# An Antibody Fv Against a Cytoplasmic Protein from *Rhodosorus marinus*

The target is a cytoplasmic protein from *Rhodosorus marinus*; the sequence shown may be one domain of it.

Target sequence: MVGVVITIRLIRDFEYRNVKLMVMRDVDLSCSGAELKANILKRIAEESVFVTLRRSDLNTLKIHQLSAHQYKDQNLVVNLDRDDWVIEDSDRLEDKGVSAEAEISFYNNDAYWSFKQNPVVKW

Starting antibody Fv, heavy (H:) and light (L:) chains: VH: QVQLQQSGPELVKPGASVKISCKASGYTFTNYTMNWVKQRPGQGLEWIGRIFLYYGYINYSEKFKGKATLTADKSSSTAYMHLSSLTSVDSAVYFCARSGGSGSSGGRMDYWGQGTSVTVSS VL: DILLTQSPAILSVSPGERVSLSCRASQSVSVSLHWYQQRTNGSPRPLIKYAAVLESGIPSRFSGSGSGTDFTLNINSVESEDIADYFCQQADKSSTTFGAGTKLELK

Folding the sequences together gives this model.
């Protein structure tokens, strides 16, 4: 078993950039998007720090950055340009190019498309 | 809140056609997939097909190719299923059900319509 | 198509009993197995997603387990409102399928 560390960006709100980070350790990169979602949702249900996310309908995984060595836009909580970076339930993480220290956003699909149509952040 | 409102019951003769509607509200219609599911009395659920308007994707169960035709109207947020050449085995309750589009939860159906009863009698 | 076999077809129980409903897939569906509750004359209601994650608003007496081909829905203390048909769905393939259901009765 070869495990890596990845970070999940749990997005409650795009416009107000309401994001919590979840560090996942010992992740098997051969796992599927469905398995990753199941593990994330289990931790949201069990850990008190995530209580504010329990009524959010987080349903979509999208790669934010593939590894620690990639440049990332500090002003965005989700990558708006790479819709091919969505991880579907049947995809394996390694087949999507995910490696150690990757960041993956987990969010509501409807909220994403709404935000993408008019990506104005509020603070 | 997401709601799926289906058209009312249909009583039809063998050989006729019927068109069932499913009006969606509370979400962006084109960003999710609409499924159609058949349920005969006392039996399980059968998936008929789905339509995803964002890419114009339509997919049918092999069993229902030639029987069902799926369409939708973006302006009214309404999905339609046309059933042709009806016989007694087509008597059932038909549901519309929303599932994820590309990049969301796959074929899990999170919201269901109330069902439309179709009765084919001679 | 992936065949889902649910057992038993009918399960009669008394209030307060623990029940287990089985769903077996003809080939692996990983954790892409979802459970629905359907009361008489009602629409299916999402109950459990990804084999084991409770849907929002579902009482904690419901739980699910399994991966691959063998899945179980548990109700640890049946209440009268739980009288319904229960269906599993695999969503691992583009041609999704459902089991034939388990009818839960109180008696």
């Amino acid at each position: 078993m070869v495990g890596v560390v990845i970070t999940i960006r749990l997005i409650r709100d795009f416009e107000y950039r309401n994001v919590k980070l979840m560090v996942m350790r010992d992740v098997d990169l051969s796992c599927s998007g469905a398995e990753l979602k199941a593990n994330i949702l289990k931790r949201i249900a069990e850990e008190s720090v995530f209580v504010t996310l329990r009524r959010s309908d987080l349903n979509t995984l999208k790669i934010h950055q593939l590894s620690a060595h990639q440049y990332k836009d500090q002003n965005l909580v989700v990558n708006l340009d790479r819709d091919d970076w969505v991880i579907e339930d049947s995809d394996r993480l390694e087949d999507k190019g995910v490696s150690a220290e990757a960041e993956i956003s987990f969010y509501n699909n409807d909220a994403y498309w709404s935000f993408k149509q008019n990506p104005v952040v509020k603070w | 809140q997401v709601q799926l409102q289906q058209s009312g019951p249909e009583l039809v003769k063998p050989g006729a056609s019927v068109k069932i509607s499913c009006k969606a509200s509370g979400y962006t219609f084109t960003n999710y997939t609409m499924n159609w599911v058949k349920q005969r009395p006392g039996q399980g659920l059968e998936w008929i097909g789905r339509i995803f308007l964002y890419y114009g994707y339509i997919n049918y169960s092999e069993k229902f190719k030639g029987k069902a035709t799926l369409t939708a109207d973006k302006s009214s947020s309404t999905a339609y299923m046309h059933l042709s050449s009806l016989t007694s085995v087509d008597s059932a309750v038909y549901f519309c059900a929303r599932s994820g589009g590309s990049g969301s939860s796959g074929g899990r159906m999170d919201y269901w319509g109330q069902g439309t009863s179709v009765t084919v009698s001679s | 198509d992936i065949l889902l076999t649910q057992s038993p077809a009918i399960l009669s129980v008394s209030p307060g009993e623990r029940v287990s409903l089985s769903c077996r897939a003809s080939q692996s569906v990983s954790v892409s197995l979802h459970w629905y509750q359907q009361r008489t004359n009602g629409s299916p209601r999402p109950l459990i997603k990804y084999a084991a994650v409770l849907e929002s608003g579902i009482p904690s007496r419901f739980s699910g387990s399994g991966s691959g081909t063998d899945f179980t829905l548990n109700i640890n203390s049946v209440e009268s409102e739980d009288i319904a048909d229960y269906f599993c769905q695999q969503a691992d393939k583009s041609s999704t399928t459902f089991g034939a259901g388990t009818k839960l009765e109180l008696k």

Every structure and every outcome below is computed, and no experiment has tested any of them. Binder residues carry the prefix H: or L:, numbered sequentially along each chain; residues without a prefix belong to the target. The parent is the best design so far.

## CDR-H1 and the light chain

**Step 1** makes one mutation in CDR-H1, H:Y32->F. The variant is expected to be a weaker binder than the parent, which stays. In the parent, the H:Y32 side chain hydrogen-bonds to the backbone of D110 and packs against that residue. Phenylalanine still packs on D110, and on N109 as well, but the hydrogen bond is gone. The likely reason is the missing hydroxyl, the only difference between the two side chains.

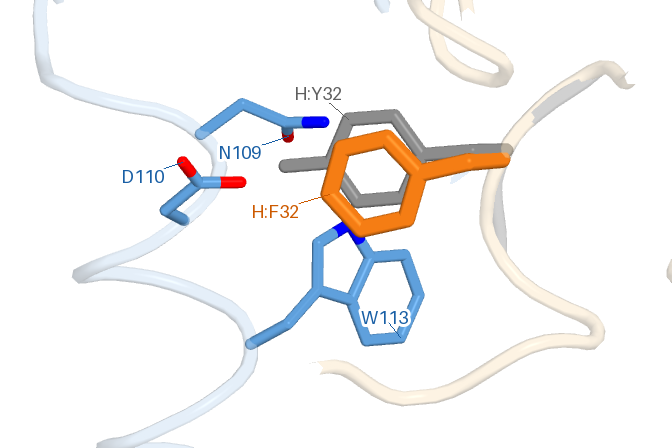
Close-up of H:Y32->F, with the old side chain in gray, the new one in orange and target residues N109, D110 and W113 in blue. Dashes in these pictures mark polar contacts in a single prediction; the description keeps to bonds found in a majority of the models.

Step 2 combines H:Y32->R with two CDR-L1 mutations, L:S30->G and L:S32->A. Together they are expected to hurt, so the parent is unchanged. H:R32 forms a salt bridge with D110 in place of tyrosine's hydrogen bond and packing. L:S30 gives up its hydrogen bond to E35, since glycine has no side chain to make one, and L:S32 had only slight contacts to begin with. H:S102 now packs on N109, and the backbones of H:S104 and H:S105 hydrogen-bond to E88. These gains evidently do not compensate, but the trio cannot show which mutation costs most.

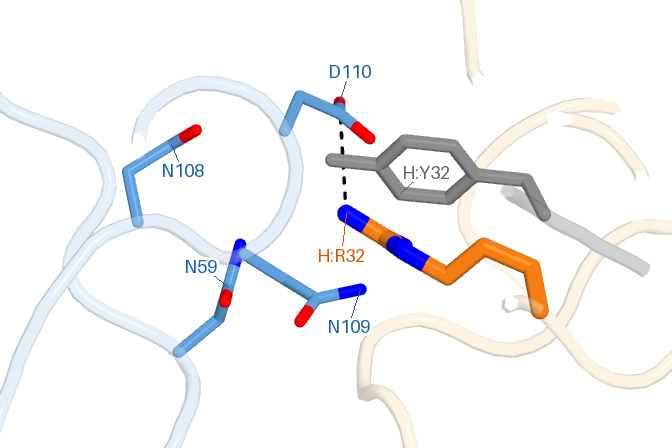
Close-up of H:Y32->R, with target residues N59, N108, N109 and D110.

Step 3 changes L:S32 alone, to histidine. L:S32->H is expected to be a far weaker binder, and the parent stands. The serine only grazes A34 and D89, yet with histidine the model finds no placement it can trust, leaving no new contacts to read. Histidine's greater size is a plausible cause at a position where the chains already meet closely enough to touch.

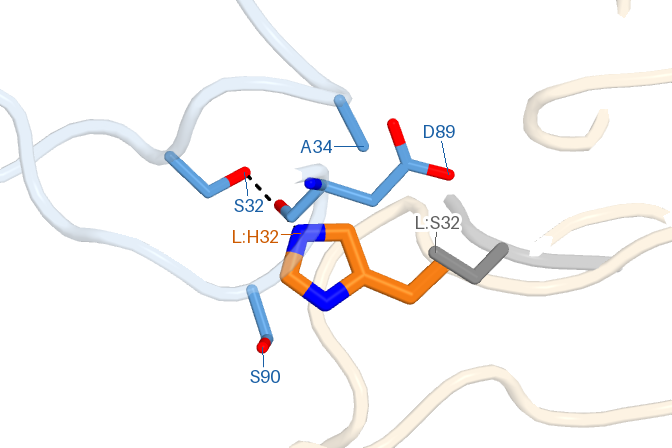
Close-up of L:S32->H, with target residues S32, A34, D89 and S90.

Step 4 joins H:Y27->K in CDR-H1, H:G103->L in CDR-H3 and L:V53->R in CDR-L2. The combination is expected to hurt badly and is not carried forward. In the parent, H:Y27 lightly touches D110, H:G103 lightly touches T60, L61, V86 and E88, and L:V53 packs on L41. None of the three replacements has a reliable predicted position. Arginine does put a charge where valine met a nonpolar leucine, a poor match on paper, but the blame cannot be divided among the three.

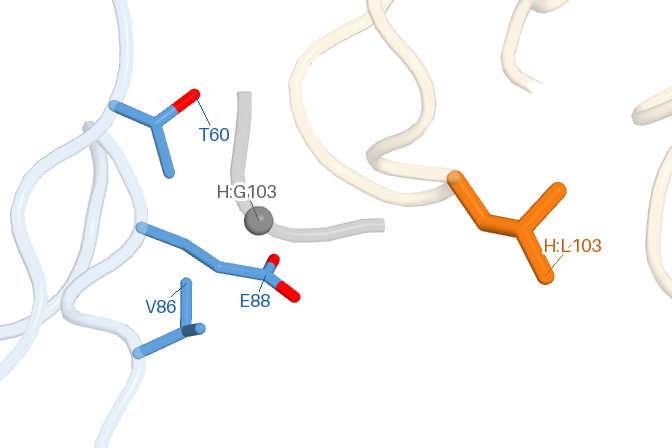
Close-up of H:G103->L, the variant laid onto the earlier design's pose, with target residues T60, V86 and E88.

## CDR-H3

Step 5 tests H:S104->Q. It is expected to bind about as well as the parent, which is kept. Serine packs on N109, whereas the longer glutamine finds no lasting partner on the target. Elsewhere, the backbone of H:S102 gains a hydrogen bond to E88 and L:Y50 also packs on A38. These small gains may offset the loss.

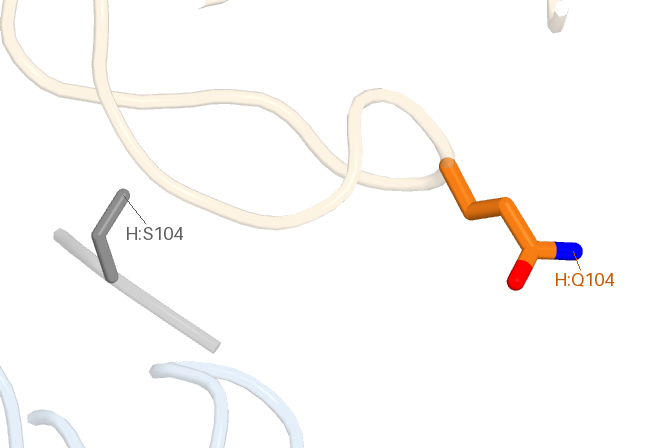
Close-up of H:S104->Q, the old binder laid onto the new pose, with no target residue close enough to be drawn.

Step 6 moves two residues back along the loop, to H:S102->P. This mutation is expected to help, and the variant becomes the new parent. Serine had a slight contact with E88; proline has equally slight ones with N109 and W113. In CDR-H1, H:N31 gains a hydrogen bond to D110. That bond may contribute, but the contacts at position 102 itself explain little.

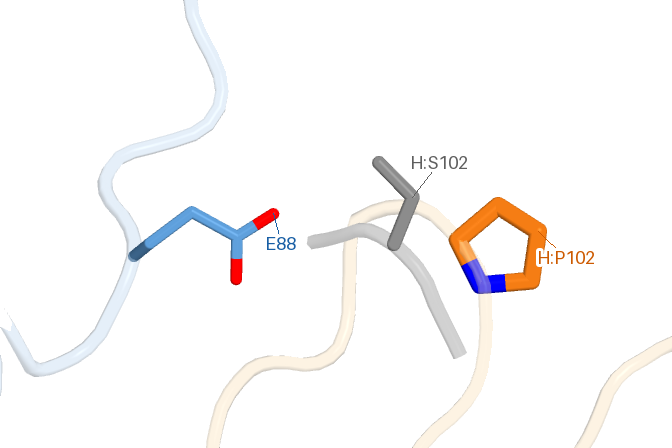
Close-up of H:S102->P, with target residue E88.

Step 7 keeps to the same position with H:P102->G. The variant is expected to be a weaker binder, so proline stays. Glycine loses the light touches on N109 and W113 and only brushes E88, while the backbone of the neighboring H:G103 gains a hydrogen bond to E88. With one contact gained and only slight ones lost, the contacts do not account for the result.

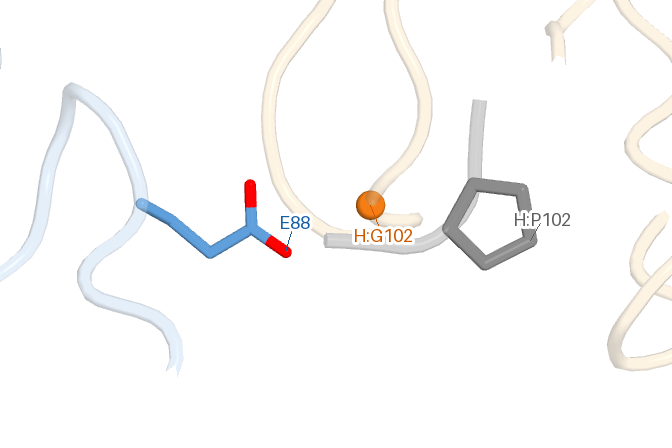
Close-up of H:P102->G, with target residue E88.

## CDR-H1 beside CDR-L1

Step 8 combines H:T28->D and H:N31->T with L:S30->I. The trio is expected to be a far weaker binder, and the parent remains. All three original residues are engaged: H:T28 hydrogen-bonds to D110; H:N31 packs on W113, hydrogen-bonds to D110 and makes a backbone hydrogen bond to N109; L:S30 hydrogen-bonds to E35. None of the new residues is placed with confidence. An aspartate at position 28 would bring negative charge toward the negative D110, a likely handicap, though not one this step isolates.

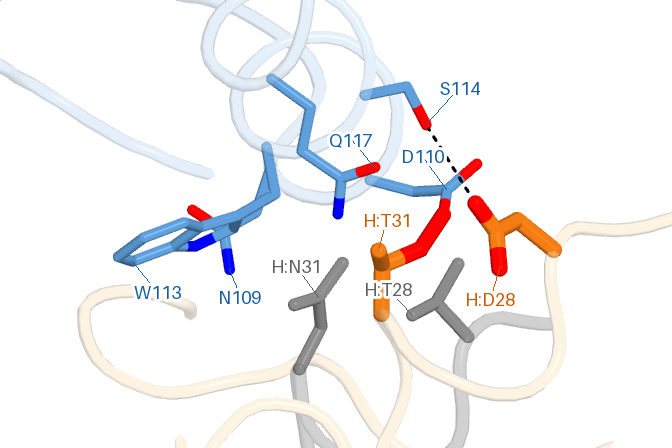
Close-up of H:N31->T and H:T28->D, with target residues N109, D110, W113, S114 and Q117.

## CDR-L2

Step 9 replaces a single tyrosine, L:Y50->K. It is expected to hurt severely, and the parent is retained. L:Y50 packs across A34, K37, A38, L41 and D89, and also hydrogen-bonds to D89. With lysine, no dependable binding arrangement emerges. Lysine has neither the aromatic ring nor the hydroxyl, which probably matters at so well-connected a position.

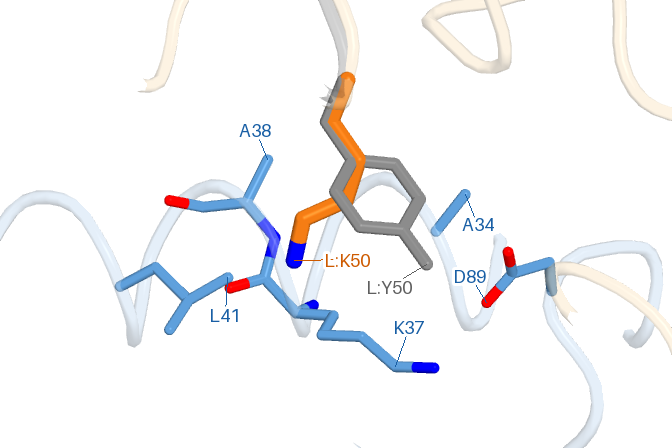
Close-up of L:Y50->K, the variant laid onto the earlier design's pose, with target residues A34, K37, A38, L41 and D89.

Step 10 tries histidine at the same place, L:Y50->H. Again the variant is expected to be a far weaker binder, and tyrosine stays. Histidine is aromatic, yet the predicted complex is no more trustworthy than with lysine. An aromatic ring alone therefore seems insufficient; histidine's is smaller and lacks the hydroxyl.

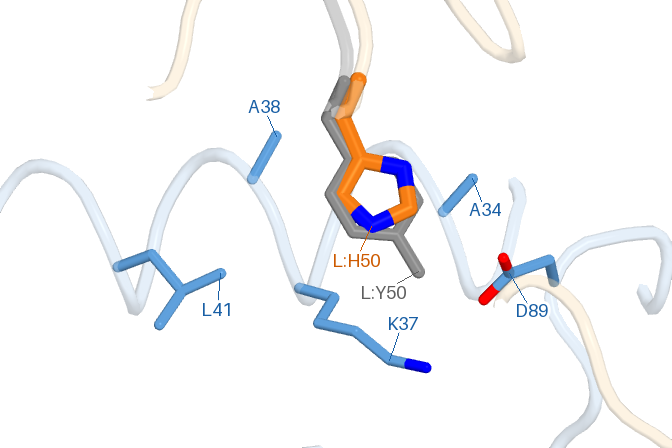
Close-up of L:Y50->H, the variant laid onto the earlier design's pose, with target residues A34, K37, A38, L41 and D89.

## CDR-H3 and its neighbors

Step 11 introduces H:G100->N. The variant is expected to be a stronger binder and becomes the new parent. Glycine had no steady contact with the target; asparagine hydrogen-bonds to T60 and N109 and packs on N109. A polar side chain among polar neighbors is a sensible match. The whole pose also shifts: H:Y32 gains a hydrogen bond to D110, H:R98 a salt bridge with D110, and H:P102 packing on E88, while H:T28 and H:N31 lose their hydrogen bonds to D110 and N109.

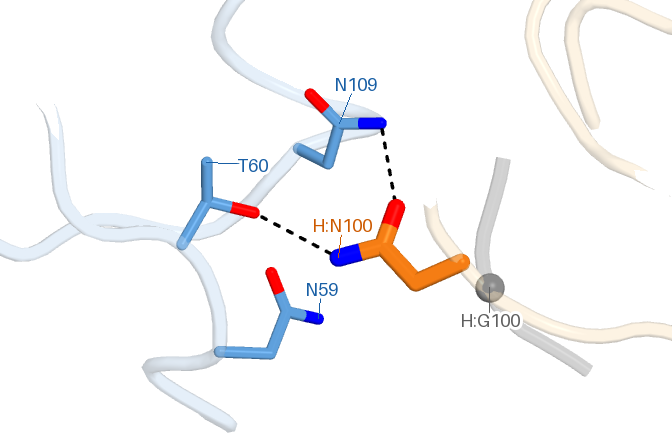
Close-up of H:G100->N, with target residues N59, T60 and N109.

Step 12 repeats H:P102->G in this new setting. Now it is expected to make no real difference, and the parent, with proline, is kept. Proline's packing on E88 gives way to a hydrogen bond from glycine's backbone to the same residue, while H:S104 loses its own hydrogen bond to E88. One contact seems to be traded for another, and the contrast with step 7 shows that a mutation's effect can depend on its background.

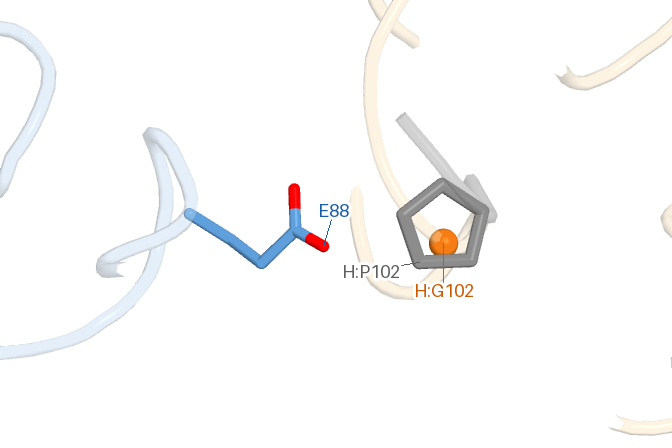
Close-up of H:P102->G, with target residue E88.

Step 13 brings together H:Y54->F in CDR-H2 with H:N100->L and H:S105->K in CDR-H3. The result is expected to be a far weaker binder and is set aside. On paper much is gained: H:F54 packs on W113 and K116, while H:K105 forms a salt bridge with D91, hydrogen-bonds to S90 and engages E88. But H:L100, though it packs on N59 and N109, cannot replace asparagine's hydrogen bonds, and H:Y32 loses its contacts with N109 and D110 as H:N31 takes up bonds to those residues. Those losses may outweigh the gains, but no single mutation can be held responsible.

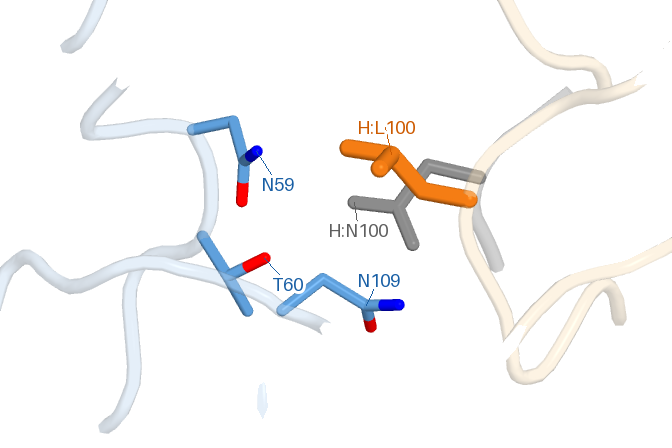
Close-up of H:N100->L, with target residues N59, T60 and N109.

## CDR-H1 and the light-chain loops

Step 14 makes H:N31->Y. Predicted binding is essentially level with the parent, which stays. Asparagine packs on W113; tyrosine does too, and its backbone hydrogen-bonds to N109. H:T28 gains hydrogen bonds to D110 and H:N100 one to the backbone of N59, but H:Y32 loses a hydrogen bond to D110 and H:R98 its salt bridge there. Gains and losses appear to balance.

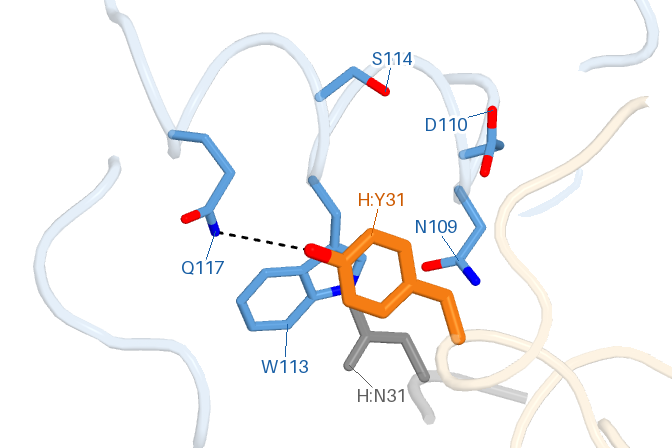
Close-up of H:N31->Y, with target residues N109, D110, W113, S114 and Q117.

Step 15 unites H:Y32->R, H:P102->I and L:Y50->W. The trio is expected to hurt badly, and the parent is unchanged. It removes H:Y32's contacts with N109 and D110, H:P102's packing on E88, and L:Y50's packing and hydrogen bond to D89. The model commits to no position for any replacement. Tryptophan is aromatic but bulkier than tyrosine, which may be a problem, though the other two changes cloud the picture.

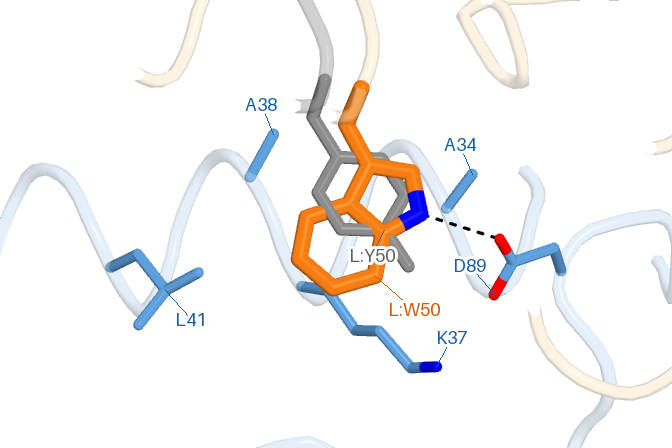
Close-up of L:Y50->W, with target residues A34, K37, A38, L41 and D89.

Step 16 returns to CDR-L1 with L:S32->L. It is expected to be a weaker binder, so serine remains. Leucine packs on A34 and D89, where serine barely reached A34, yet H:Y32 and H:R98 lose bonds to D110 and H:S104 loses one to E88. Other hydrogen bonds appear, from H:T28, H:N31 and H:N100, without rescuing the prediction. As with histidine, the added bulk is a likely culprit.

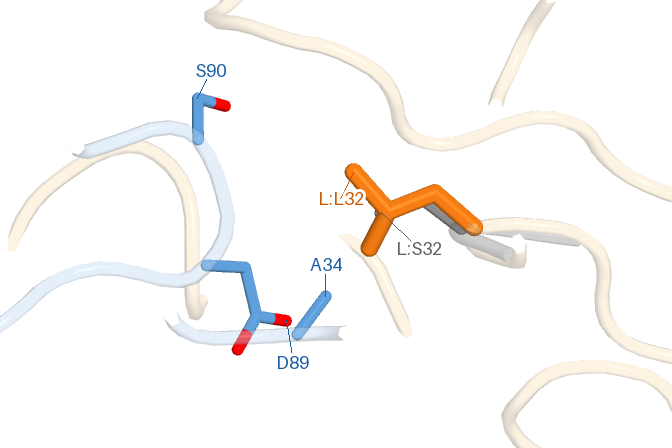
Close-up of L:S32->L, with target residues A34, D89 and S90.

## CDR-H1 together with CDR-H3

Step 17 combines H:T28->S, H:N31->Y and H:P102->G. The trio is expected to be a stronger binder than the parent and replaces it. H:S28 hydrogen-bonds to D110 through both backbone and side chain, where H:T28 only skimmed W113 and Q117. H:Y31 packs on W113 with a backbone hydrogen bond to N109, and the backbone of H:G102 hydrogen-bonds to E88. H:N100 also reaches the backbone of N59. The costs are bonds lost by H:Y32, H:R98 and H:S104, and H:D110 now lies near the like-charged D57. On this same parent, H:N31->Y and H:P102->G were each neutral alone, so the benefit comes from H:T28->S or from the combination; the steps do not say which.

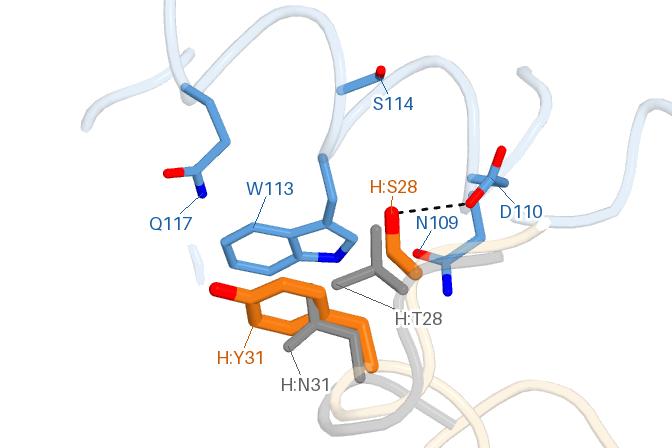
Close-up of H:N31->Y and H:T28->S, with target residues N109, D110, W113, S114 and Q117.

## The final design

The design from step 17 is the overall best, and is expected to be a far stronger binder than the starting Fv. It differs at four heavy-chain positions: T28->S, N31->Y, G100->N and S102->G.

Final design, heavy and light chains: VH: QVQLQQSGPELVKPGASVKISCKASGYSFTYYTMNWVKQRPGQGLEWIGRIFLYYGYINYSEKFKGKATLTADKSSSTAYMHLSSLTSVDSAVYFCARSNGGGSSGGRMDYWGQGTSVTVSS VL: DILLTQSPAILSVSPGERVSLSCRASQSVSVSLHWYQQRTNGSPRPLIKYAAVLESGIPSRFSGSGSGTDFTLNINSVESEDIADYFCQQADKSSTTFGAGTKLELK

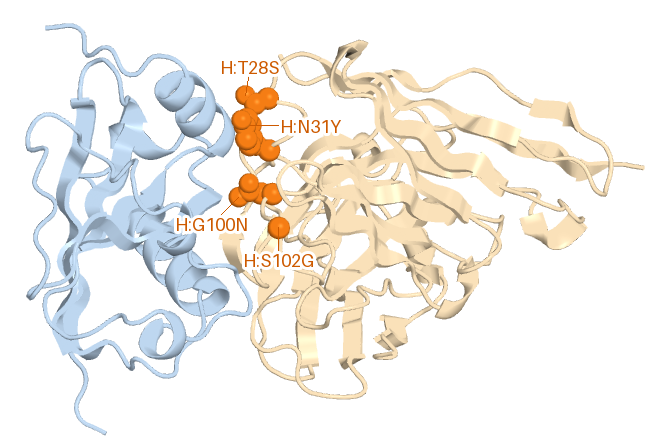
The whole final complex, with the target in pale blue, the binder in pale orange and the side chains that differ from the start as orange spheres.

## What this target wants from a binder

The predictions favor tyrosine at L:50, where it covers A34, K37, A38 and L41 and bonds to D89. Lysine and histidine each fail there alone, and tryptophan fares no better within a trio. They also favor tyrosine at H:32, whose hydroxyl reaches D110: phenylalanine is weaker, and arginine appears only in weaker combinations.

At H:100, a polar asparagine suits N59, T60 and N109 better than glycine does; leucine looks unpromising but was tested only in company. At H:28, a small hydroxyl side chain can bond to D110, while aspartate is best avoided for its charge, again with evidence only from a group. H:31 accepts asparagine or tyrosine against W113. H:102 depends on its background: proline improves on serine, and glycine ranges from harmful to neutral.

On the light chain, L:32 should stay small, since histidine and leucine both hurt. Serine at L:30, bonded to E35, and valine at L:53, against L41, are sensible to keep, though their replacements were never tested alone. Above all, extra contacts are not enough: steps 13 and 16 add some and are still predicted to bind less well.